Recognizing a mixed polar and nonpolar site on 6-phosphogluconolactonase

This site on 6-phosphogluconolactonase, from Endopterygota, mixes nonpolar and charged residues across helices, strands and loops. A binder must bury the nonpolar surface while giving a partner to each polar group it removes from water. The candidate is a 70-residue minibinder. All structures here are computed, and each effect on binding comes from a calculated interface score rather than an experiment.

Target sequence: MTTIVVNDEQELVTKLASKIEKIANDAIENRGKFYVGFSAEEAAKDYTEKLTKAFGSEDFVFDLLLLGMGPDGHTCSLFPGHPLLDETKLKVAPITDSPKFPPERITLTFPTINKARNCLFAICGSSKADMIKRILKDNDDSVPARRVKPHSGSLYWVLDQHSAKNL

Starting binder: KRGRVEAEFYNMFAVVKSKKAIPKLRRFLVSALKIQLKGDDGDDDDLEELMELLKAMKKDKDIDVDIDEQ

Computed backbone of the complex, before any changes:
């Protein structure tokens, strides 16, 4: 796990752009293509079909997942206390009782997220600072975003000074 | 749809098939991240830039993009 703390949003964006470019070049150089995902909130069946077509198989290994985090620690549509946190089979799953509107969404599951070659959290703002402390300093494994632990991939947390203030 | 979590930009994935297309994807992802990070403080210029970059990516034969916008 790598934590990168920058001074402001502009520096965060600059650092992210550089990291994204490096990961993309490595992926194309080594595997011929760069597969990037960016939040999944559609009916699970349709999204699974689109992913299978794009990957050419049902084995979805993303080169990069750009992940956000809510103040409650959710990532994708994997919310604290939700049974989907324990999903071990589905690669993409529907959720019908999301606490955020709209209540019906799809989400990548931890099996898919943790197969990614690179997971990157980009977090700004003081409203995230308490949760960032819970994840990175207090090691609170109840937080969904902390459960992103790529099996053989890299994990990056890129924070501004405000989101990192309680570290 | 707009909001802090919605700035993660729904149901998107992309496949880049050539290194020459990476700068275009990078500019799009950077633009999308700026909107996500600003939340409600974003403005119409940021959204317009994002939509122009999305159109450019959809036209690029070296990028396959799937984005559902709400």
């Amino acid at each position: 796990m790598t934590t990168i703390v920058v001074n402001d949003e502009q520096e965060l964006v600059t650092k992210l752009a550089s990291k994204i470019e490096k990961i993309a070049n490595d992926a194309i150089e080594n595997r011929g293509k760069f597969y990037v995902g960016f939040s999944a909130e559609e009916a699970a069946k349709d999204y699974t079909e689109k992913l299978t077509k794009a990957f050419g198989s049902e084995d979805f290994v993303f080169d990069l997942l750009l992940l956000g985090m809510g103040p409650d620690g959710h990532t994708c549509s994997l919310f604290p206390g939700h049974p989907l946190l324990d999903e071990t089979k589905l690669k993409v799953a529907p959720i019908t009782d999301s606490p955020k509107f709209p209540p019906e969404r799809i989400t990548l599951t931890f099996p898919t997220i943790n197969k990614a070659r690179n997971c990157l959290f980009a977090i700004c703002g003081s409203s995230k600072a308490d949760m960032i402390k819970r994840i990175l300093k207090d090691n609170d494994d109840s937080v969904p975003a902390r459960r992103v632990k790529p099996h053989s991939g890299s994990l990056y947390w890129v924070l501004d000074q405000h989101s990192a203030k309680n570290l | 749809k707009r909001g802090r979590v919605e700035a993660e930009f729904y149901n998107m994935f992309a496949v880049v098939k050539s290194k020459k297309a990476i700068p275009k994807l990078r500019r799009f992802l950077v633009s999308a991240l700026k909107i996500q990070l600003k939340g409600d403080d974003g403005d119409d210029d940021d959204l317009e830039e994002l939509m122009e970059l999305l159109k450019a990516m959809k036209k690029d034969k070296d990028i396959d993009v799937d984005i559902d916008e709400q």

Each round substitutes binder residues in the best design so far, called the reference. The first reference is the starting binder, which has no reliably modelled position on the target.

Round 1 changes alanine 32 to isoleucine in the second helix and is predicted to be neutral. Neither version docks convincingly, so there are no contacts to interpret, and alanine stays.

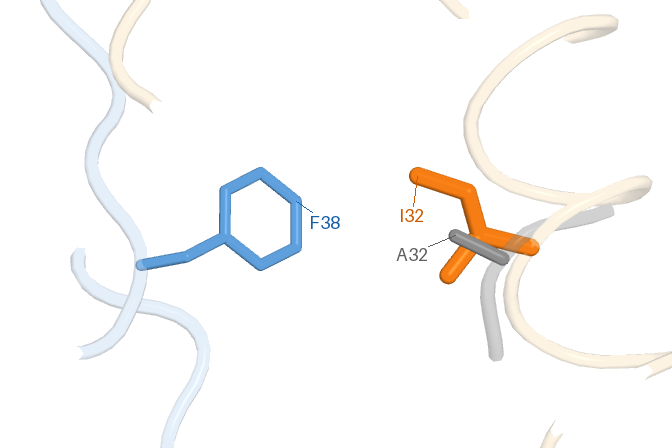
Alanine 32 to isoleucine near target Phe38, with the old side chain gray, the new one orange and target residues blue. Throughout, dashed lines are the polar contacts of just the one model drawn; some don't hold up in repeat predictions, and the text doesn't count them.

Round 2 combines asparagine 11 to alanine, leucine 37 to asparagine and aspartate 68 to serine. The set is predicted to be beneficial and becomes the reference. A defined complex emerges, with loop residue Ala11 against the target's Glu42 and Tyr47, helical Asn37 against its Cys124, and loop residue Ser68 hydrogen bonded to its Glu42. Removing a negative charge beside that glutamate may help, although no substitution is isolated.

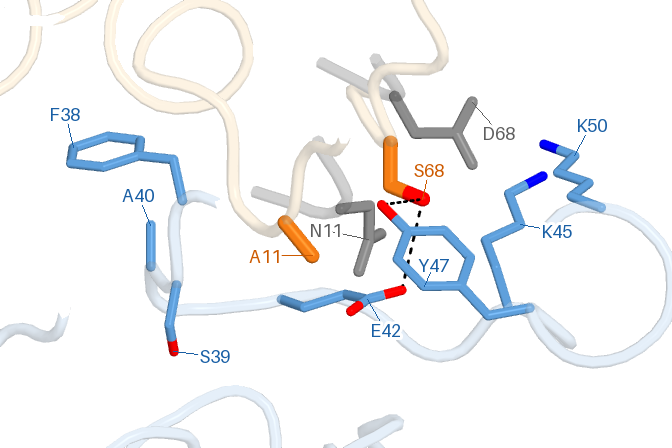
Asparagine 11 to alanine and aspartate 68 to serine, with target Glu42, Tyr47 and Lys50.

Round 3 changes alanine 14 to leucine, glutamine 36 to arginine and aspartate 66 to tyrosine. The result is inferior by the score and is discarded. Leu14, in the first strand, adds contact with target Phe38, and helical Arg36 hydrogen bonds to the backbone of target Ala122. In the second strand, Tyr66 trades a salt bridge with target Lys50 for packing on Lys50 and Ala54. Binder Leu29 and Val30 lose nonpolar contacts, but this round cannot identify the cause.

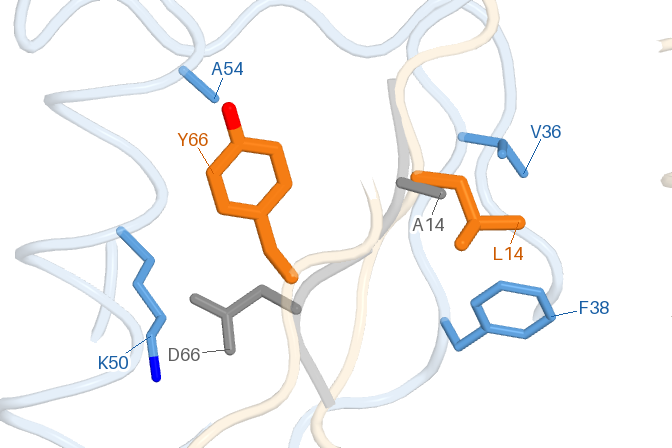
Alanine 14 to leucine and aspartate 66 to tyrosine, with target Val36, Phe38, Lys50 and Ala54.

In round 4, leucine 25 to phenylalanine, in the second helix, leaves predicted binding about the same. The ring keeps the contact with target Phe34 and reaches Val36, but losses elsewhere, including binder Ala32 against target Phe38, may cancel the gain. Leucine is retained.

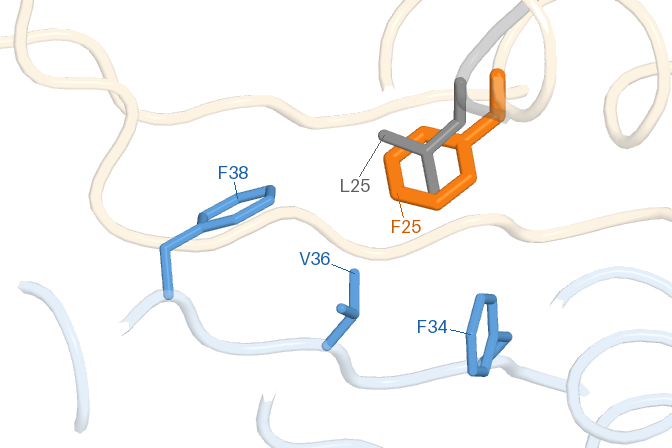
Leucine 25 to phenylalanine, with target Phe34, Val36 and Phe38.

Round 5 pairs isoleucine 22 to leucine with leucine 25 to lysine, is predicted to diminish binding greatly, and is rejected. No dependable complex remains. Ile22 had rested on the target helix at Glu21, Ala24, Asn25 and Ile28, and Leu25 on target Phe34. Burying a charge there is a plausible cause, though the altered branching at position 22 may also matter.

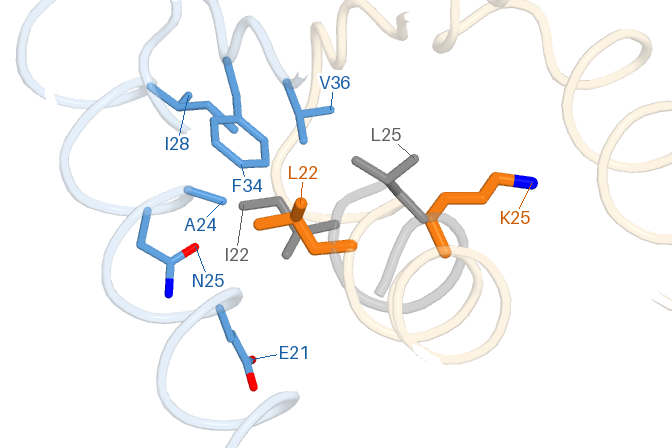
Isoleucine 22 to leucine and leucine 25 to lysine, with target Ala24, Ile28 and Phe34.

Round 6, asparagine 37 to lysine, is predicted to be deleterious, so asparagine stays. Lysine still touches target Cys124 and reaches Glu9, but forms no salt bridge. Binder Val30 loses the target's Leu16 and Ala17, suggesting that the long side chain disturbs the seating of the helix.

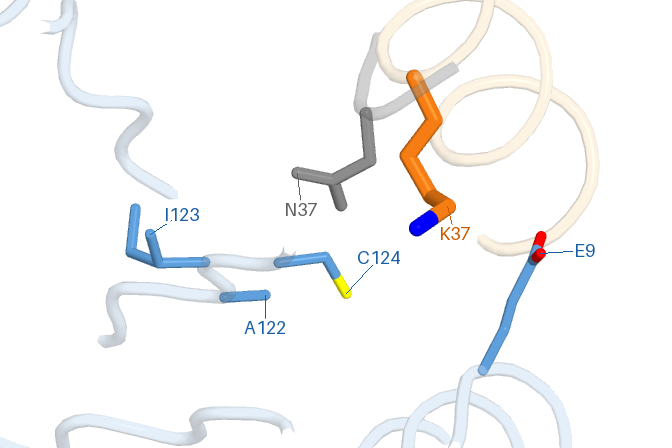
Asparagine 37 to lysine, with target Glu9, Ala122 and Cys124.

Round 7 changes lysine 34 to isoleucine and glutamine 36 to arginine, both in the second helix. The pair is predicted to boost binding and is carried forward. Lys34 touched only target Val13, whereas Ile34 covers Glu9, Leu12 and Val13, a largely nonpolar patch that should suit a hydrocarbon side chain. Arg36 rests on target Phe38, which glutamine merely grazed, and binder Lys38 gains a salt bridge to target Glu9. The two contributions cannot be separated.

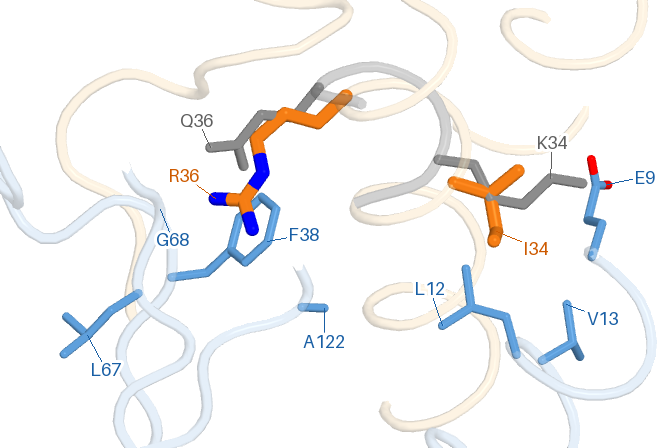
Lysine 34 to isoleucine and glutamine 36 to arginine, with target Glu9, Leu12, Val13 and Phe38.

Round 8 introduces valine 15 to alanine and lysine 17 to tyrosine. This design is inferior by the score and is dropped. Shortening strand residue 15 keeps its contact with target Tyr35 but gives up Lys33, which Tyr17 now touches from the adjacent loop. Losing valine's bulk and strand preference may outweigh that replacement.

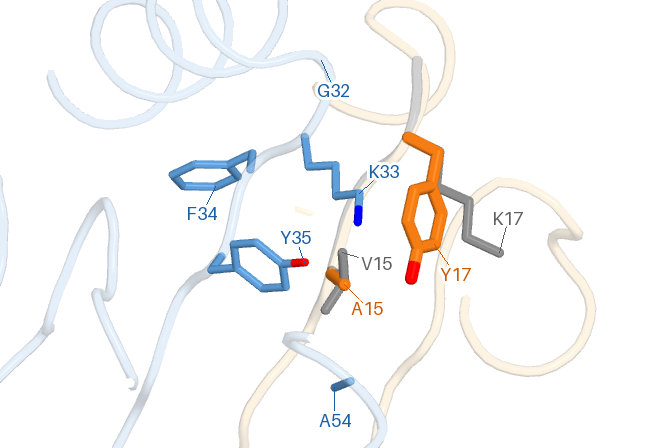
Valine 15 to alanine and lysine 17 to tyrosine, with target Lys33 and Tyr35.

Round 9 tests alanine 14 to leucine alone, which is predicted to diminish binding and is not kept. Leucine preserves the backbone hydrogen bond to target Val36 and adds packing there, yet binder Arg26 loses target Ile20. Extra bulk at this position may displace the neighboring helix.

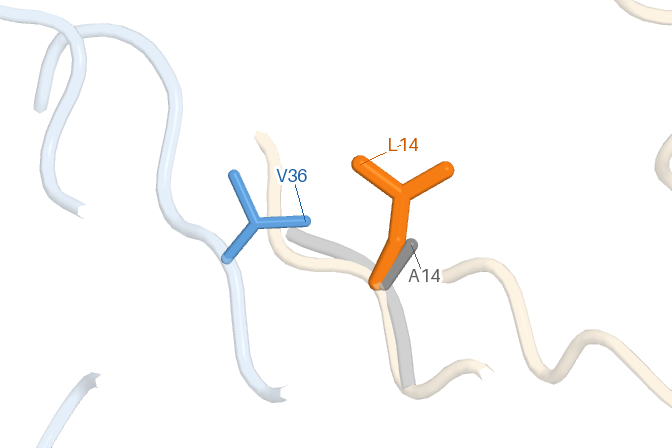
Alanine 14 to leucine, with target Val36.

Round 10 changes phenylalanine 9 to methionine, alanine 11 to histidine and phenylalanine 13 to aspartate. Together they are predicted to be deleterious, and the reference stands. Met9, in the first helix, loses target Phe38, while His11 exchanges contacts with target Glu41, Glu42 and Tyr47 for Ala40. Strand residue Phe13 had lain against the target's Tyr47, Lys50, Leu51 and Ala54. Aspartate hydrogen bonds to Tyr47 and touches Phe62, but its charge probably suits this mostly nonpolar pocket poorly.

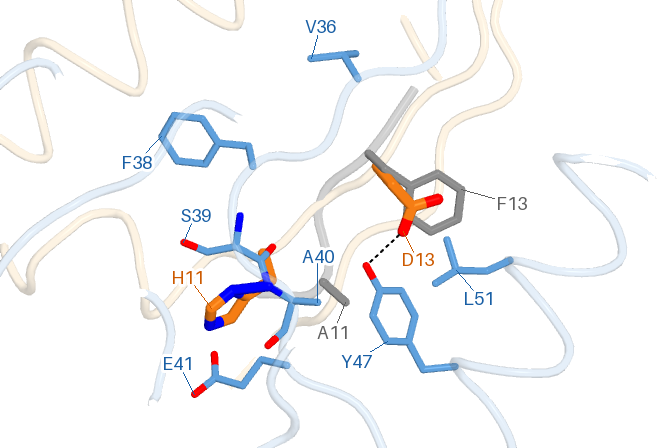
Phenylalanine 13 to aspartate and alanine 11 to histidine, with target Ala40, Glu41, Tyr47 and Leu51.

Round 11 makes aspartate 66 to tyrosine on its own. Superior by the score, it becomes the reference. The ring lies on target Lys50 and Ala54, the backbone of binder Ile67 gains a hydrogen bond to Lys50, and binder Phe13 reaches target Phe62. Covering the lysine's hydrocarbon chain seems worth more than the lost salt bridge, which competes with water. The companion substitutions in round 3 may have masked this benefit.

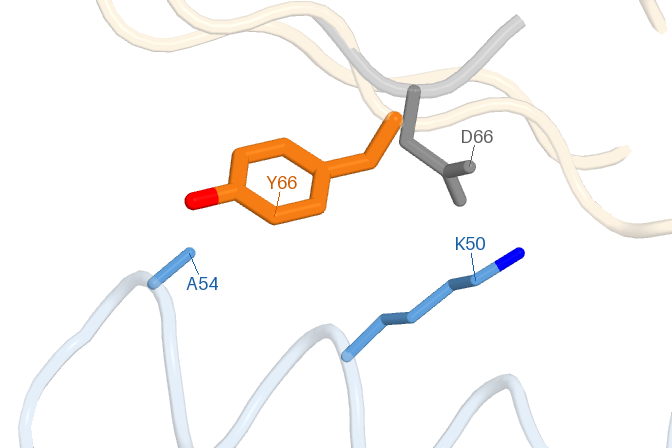
Aspartate 66 to tyrosine, with target Lys50 and Ala54.

In round 12, phenylalanine 9 to histidine is predicted to boost binding and is adopted. Phenylalanine had only brushed target Phe38, whereas histidine packs on target Glu42 and forms a backbone hydrogen bond with it. Binder Ser68 gains a hydrogen bond to the backbone of target Ala44, and binder Glu69 is no longer close to the like charge of target Asp46. A polar ring plausibly settles more easily beside this acidic loop.

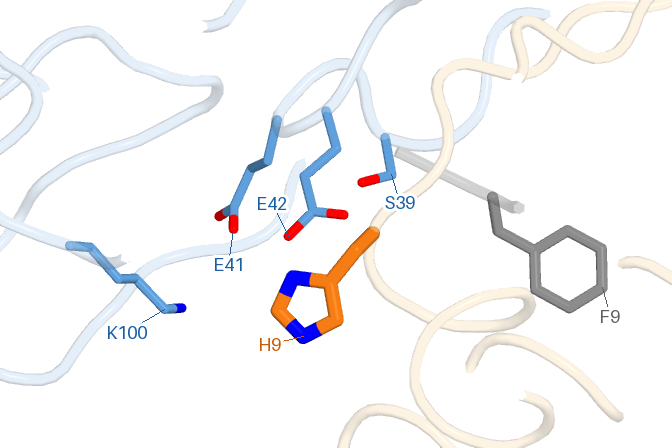
Phenylalanine 9 to histidine, with the old binder overlaid on the new pose, near target Glu41, Glu42 and Lys100.

Round 13 combines phenylalanine 13 to leucine, arginine 26 to glutamate and asparagine 37 to glutamine. The design is far inferior by the score and is set aside. Leu13 gains target Phe55 but loses Tyr47 and Lys50. Helical Glu26 loses target Ile20 and turns a salt bridge with target Glu21 into a likely repulsion. Gln37 keeps asparagine's hydrogen bonds to the backbone of target Ala122 and Cys124, making the other two substitutions likelier causes.

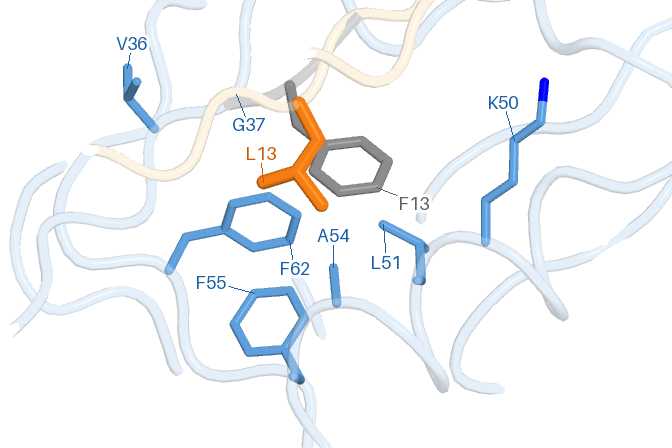
Phenylalanine 13 to leucine, with target Lys50, Leu51, Phe55 and Phe62.

Round 14 changes alanine 11 to arginine, alanine 14 to tryptophan and alanine 32 to leucine, is predicted to be strongly deleterious, and is discarded. The binder no longer docks reliably. Ala11 had nestled against target Ala40, Ala43 and Tyr47, Ala14 had paired with target Val36, and Ala32 had touched target Phe38. Crowding at any of these positions could be responsible.

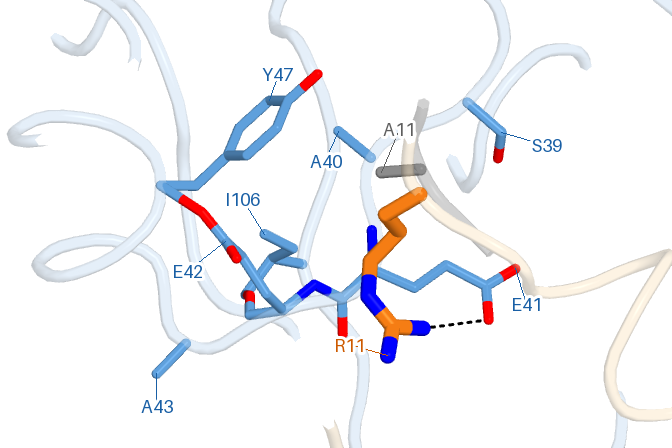
Alanine 11 to arginine, with target Ala40, Ala43 and Tyr47.

Round 15 joins methionine 12 to valine with alanine 14 to leucine. The pair is predicted to diminish binding sharply and is rejected. Both strand residues keep their backbone hydrogen bonds to target Phe38 and Val36. Binder Arg26 again loses target Ile20, and binder Phe13 shifts from target Lys50 toward Tyr35 and Phe55. Valine may add to leucine's cost, though the contacts do not explain so large a drop.

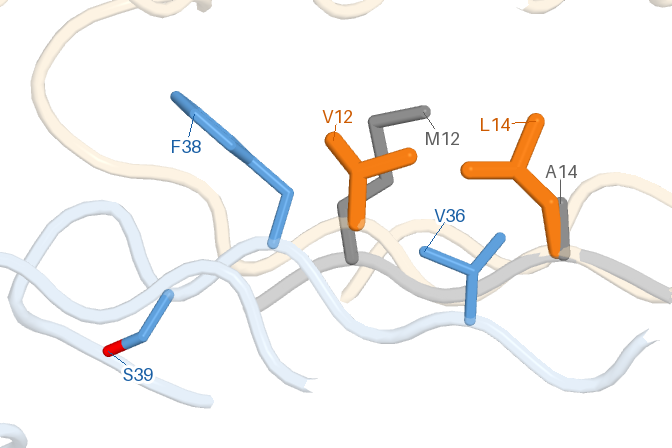
Methionine 12 to valine and alanine 14 to leucine, with target Val36 and Phe38.

Round 16 makes methionine 12 to valine, leucine 25 to tyrosine and serine 68 to tyrosine. It is much inferior by the score, leaving the reference unchanged. Val12 keeps its backbone pairing, but Tyr25 loses target Phe34, and Tyr68 gives up target Tyr47 and the hydrogen bond to Ala44. Binder Leu29 and Leu33 also lose contacts, suggesting a looser fit whose cause is not isolated.

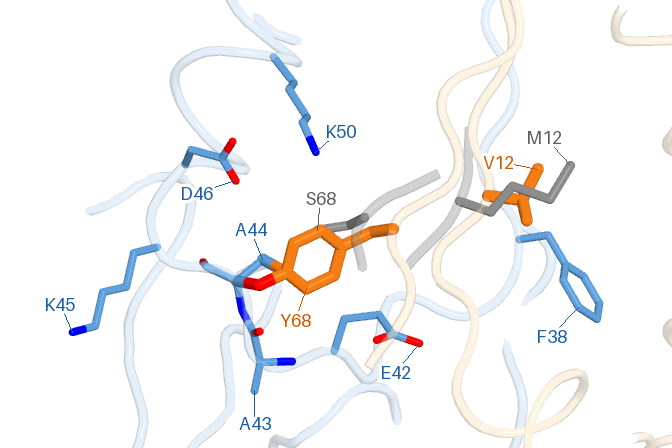
Serine 68 to tyrosine and methionine 12 to valine, with target Phe38, Glu42, Ala43 and Ala44.

Round 17 changes phenylalanine 13 to valine, isoleucine 34 to valine and isoleucine 67 to phenylalanine. The set is predicted to be highly deleterious and is not kept. Val13 retains only target Leu51 and Phe62, Val34 loses target Leu12 and Val13, and Phe67 lacks the backbone hydrogen bond to target Lys50. The two valines probably leave nonpolar surface uncovered.

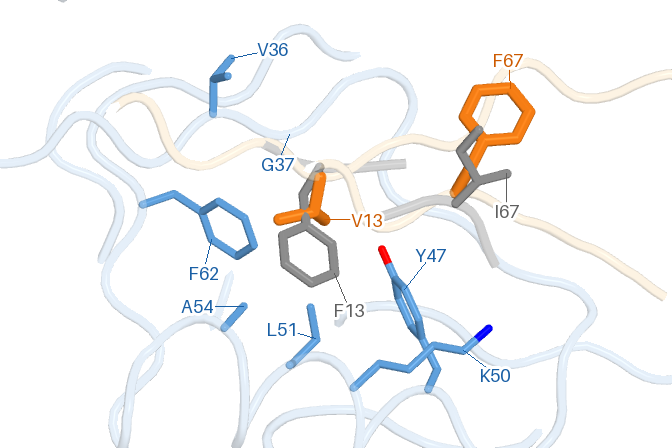
Phenylalanine 13 to valine and isoleucine 67 to phenylalanine, with target Tyr47, Lys50, Leu51 and Phe62.

The best design is the reference from round 12, far superior to the start by the score and with a confidently modelled interface. Its new residues are His9, Ala11, Ile34, Arg36, Asn37, Tyr66 and Ser68.

Final binder: KRGRVEAEHYAMFAVVKSKKAIPKLRRFLVSALIIRNKGDDGDDDDLEELMELLKAMKKDKDIDVYISEQ

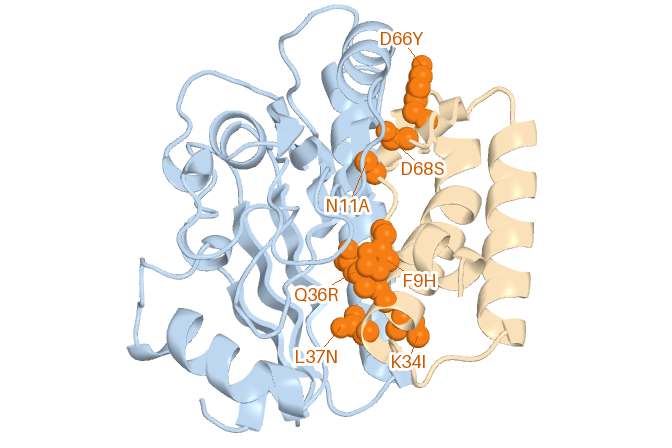
The final complex, with the target pale blue, the binder pale orange and side chains that differ from the start as orange spheres.

The predictions favor a binder whose strand residues 12, 14 and 16 pair through the backbone with the target's Phe38, Val36 and Phe34, with a small side chain at 14. On the binder, Phe13 fills the pocket between target Tyr47 and Phe62, and Tyr66 covers target Lys50 and Ala54. Its second helix needs nonpolar residues at 22, 25, 29, 30, 33 and 34, with Arg36 against target Phe38 and Asn37 bonding to the target backbone. Positive charges at binder positions 19, 26 and 38 complement target Glu29, Glu21 and Glu9, while the acidic target loop around Glu42 suits polar His9 and small Ala11 and Ser68.

The predictions argue most directly against leucine at binder position 14 and lysine at 37. With less certainty, since these substitutions came in combinations, they also discourage shrinking residues 13, 15 or 34, enlarging 11, 32 or 68, putting a charge at 13 or 25, placing valine at 12, and reversing the charge at 26.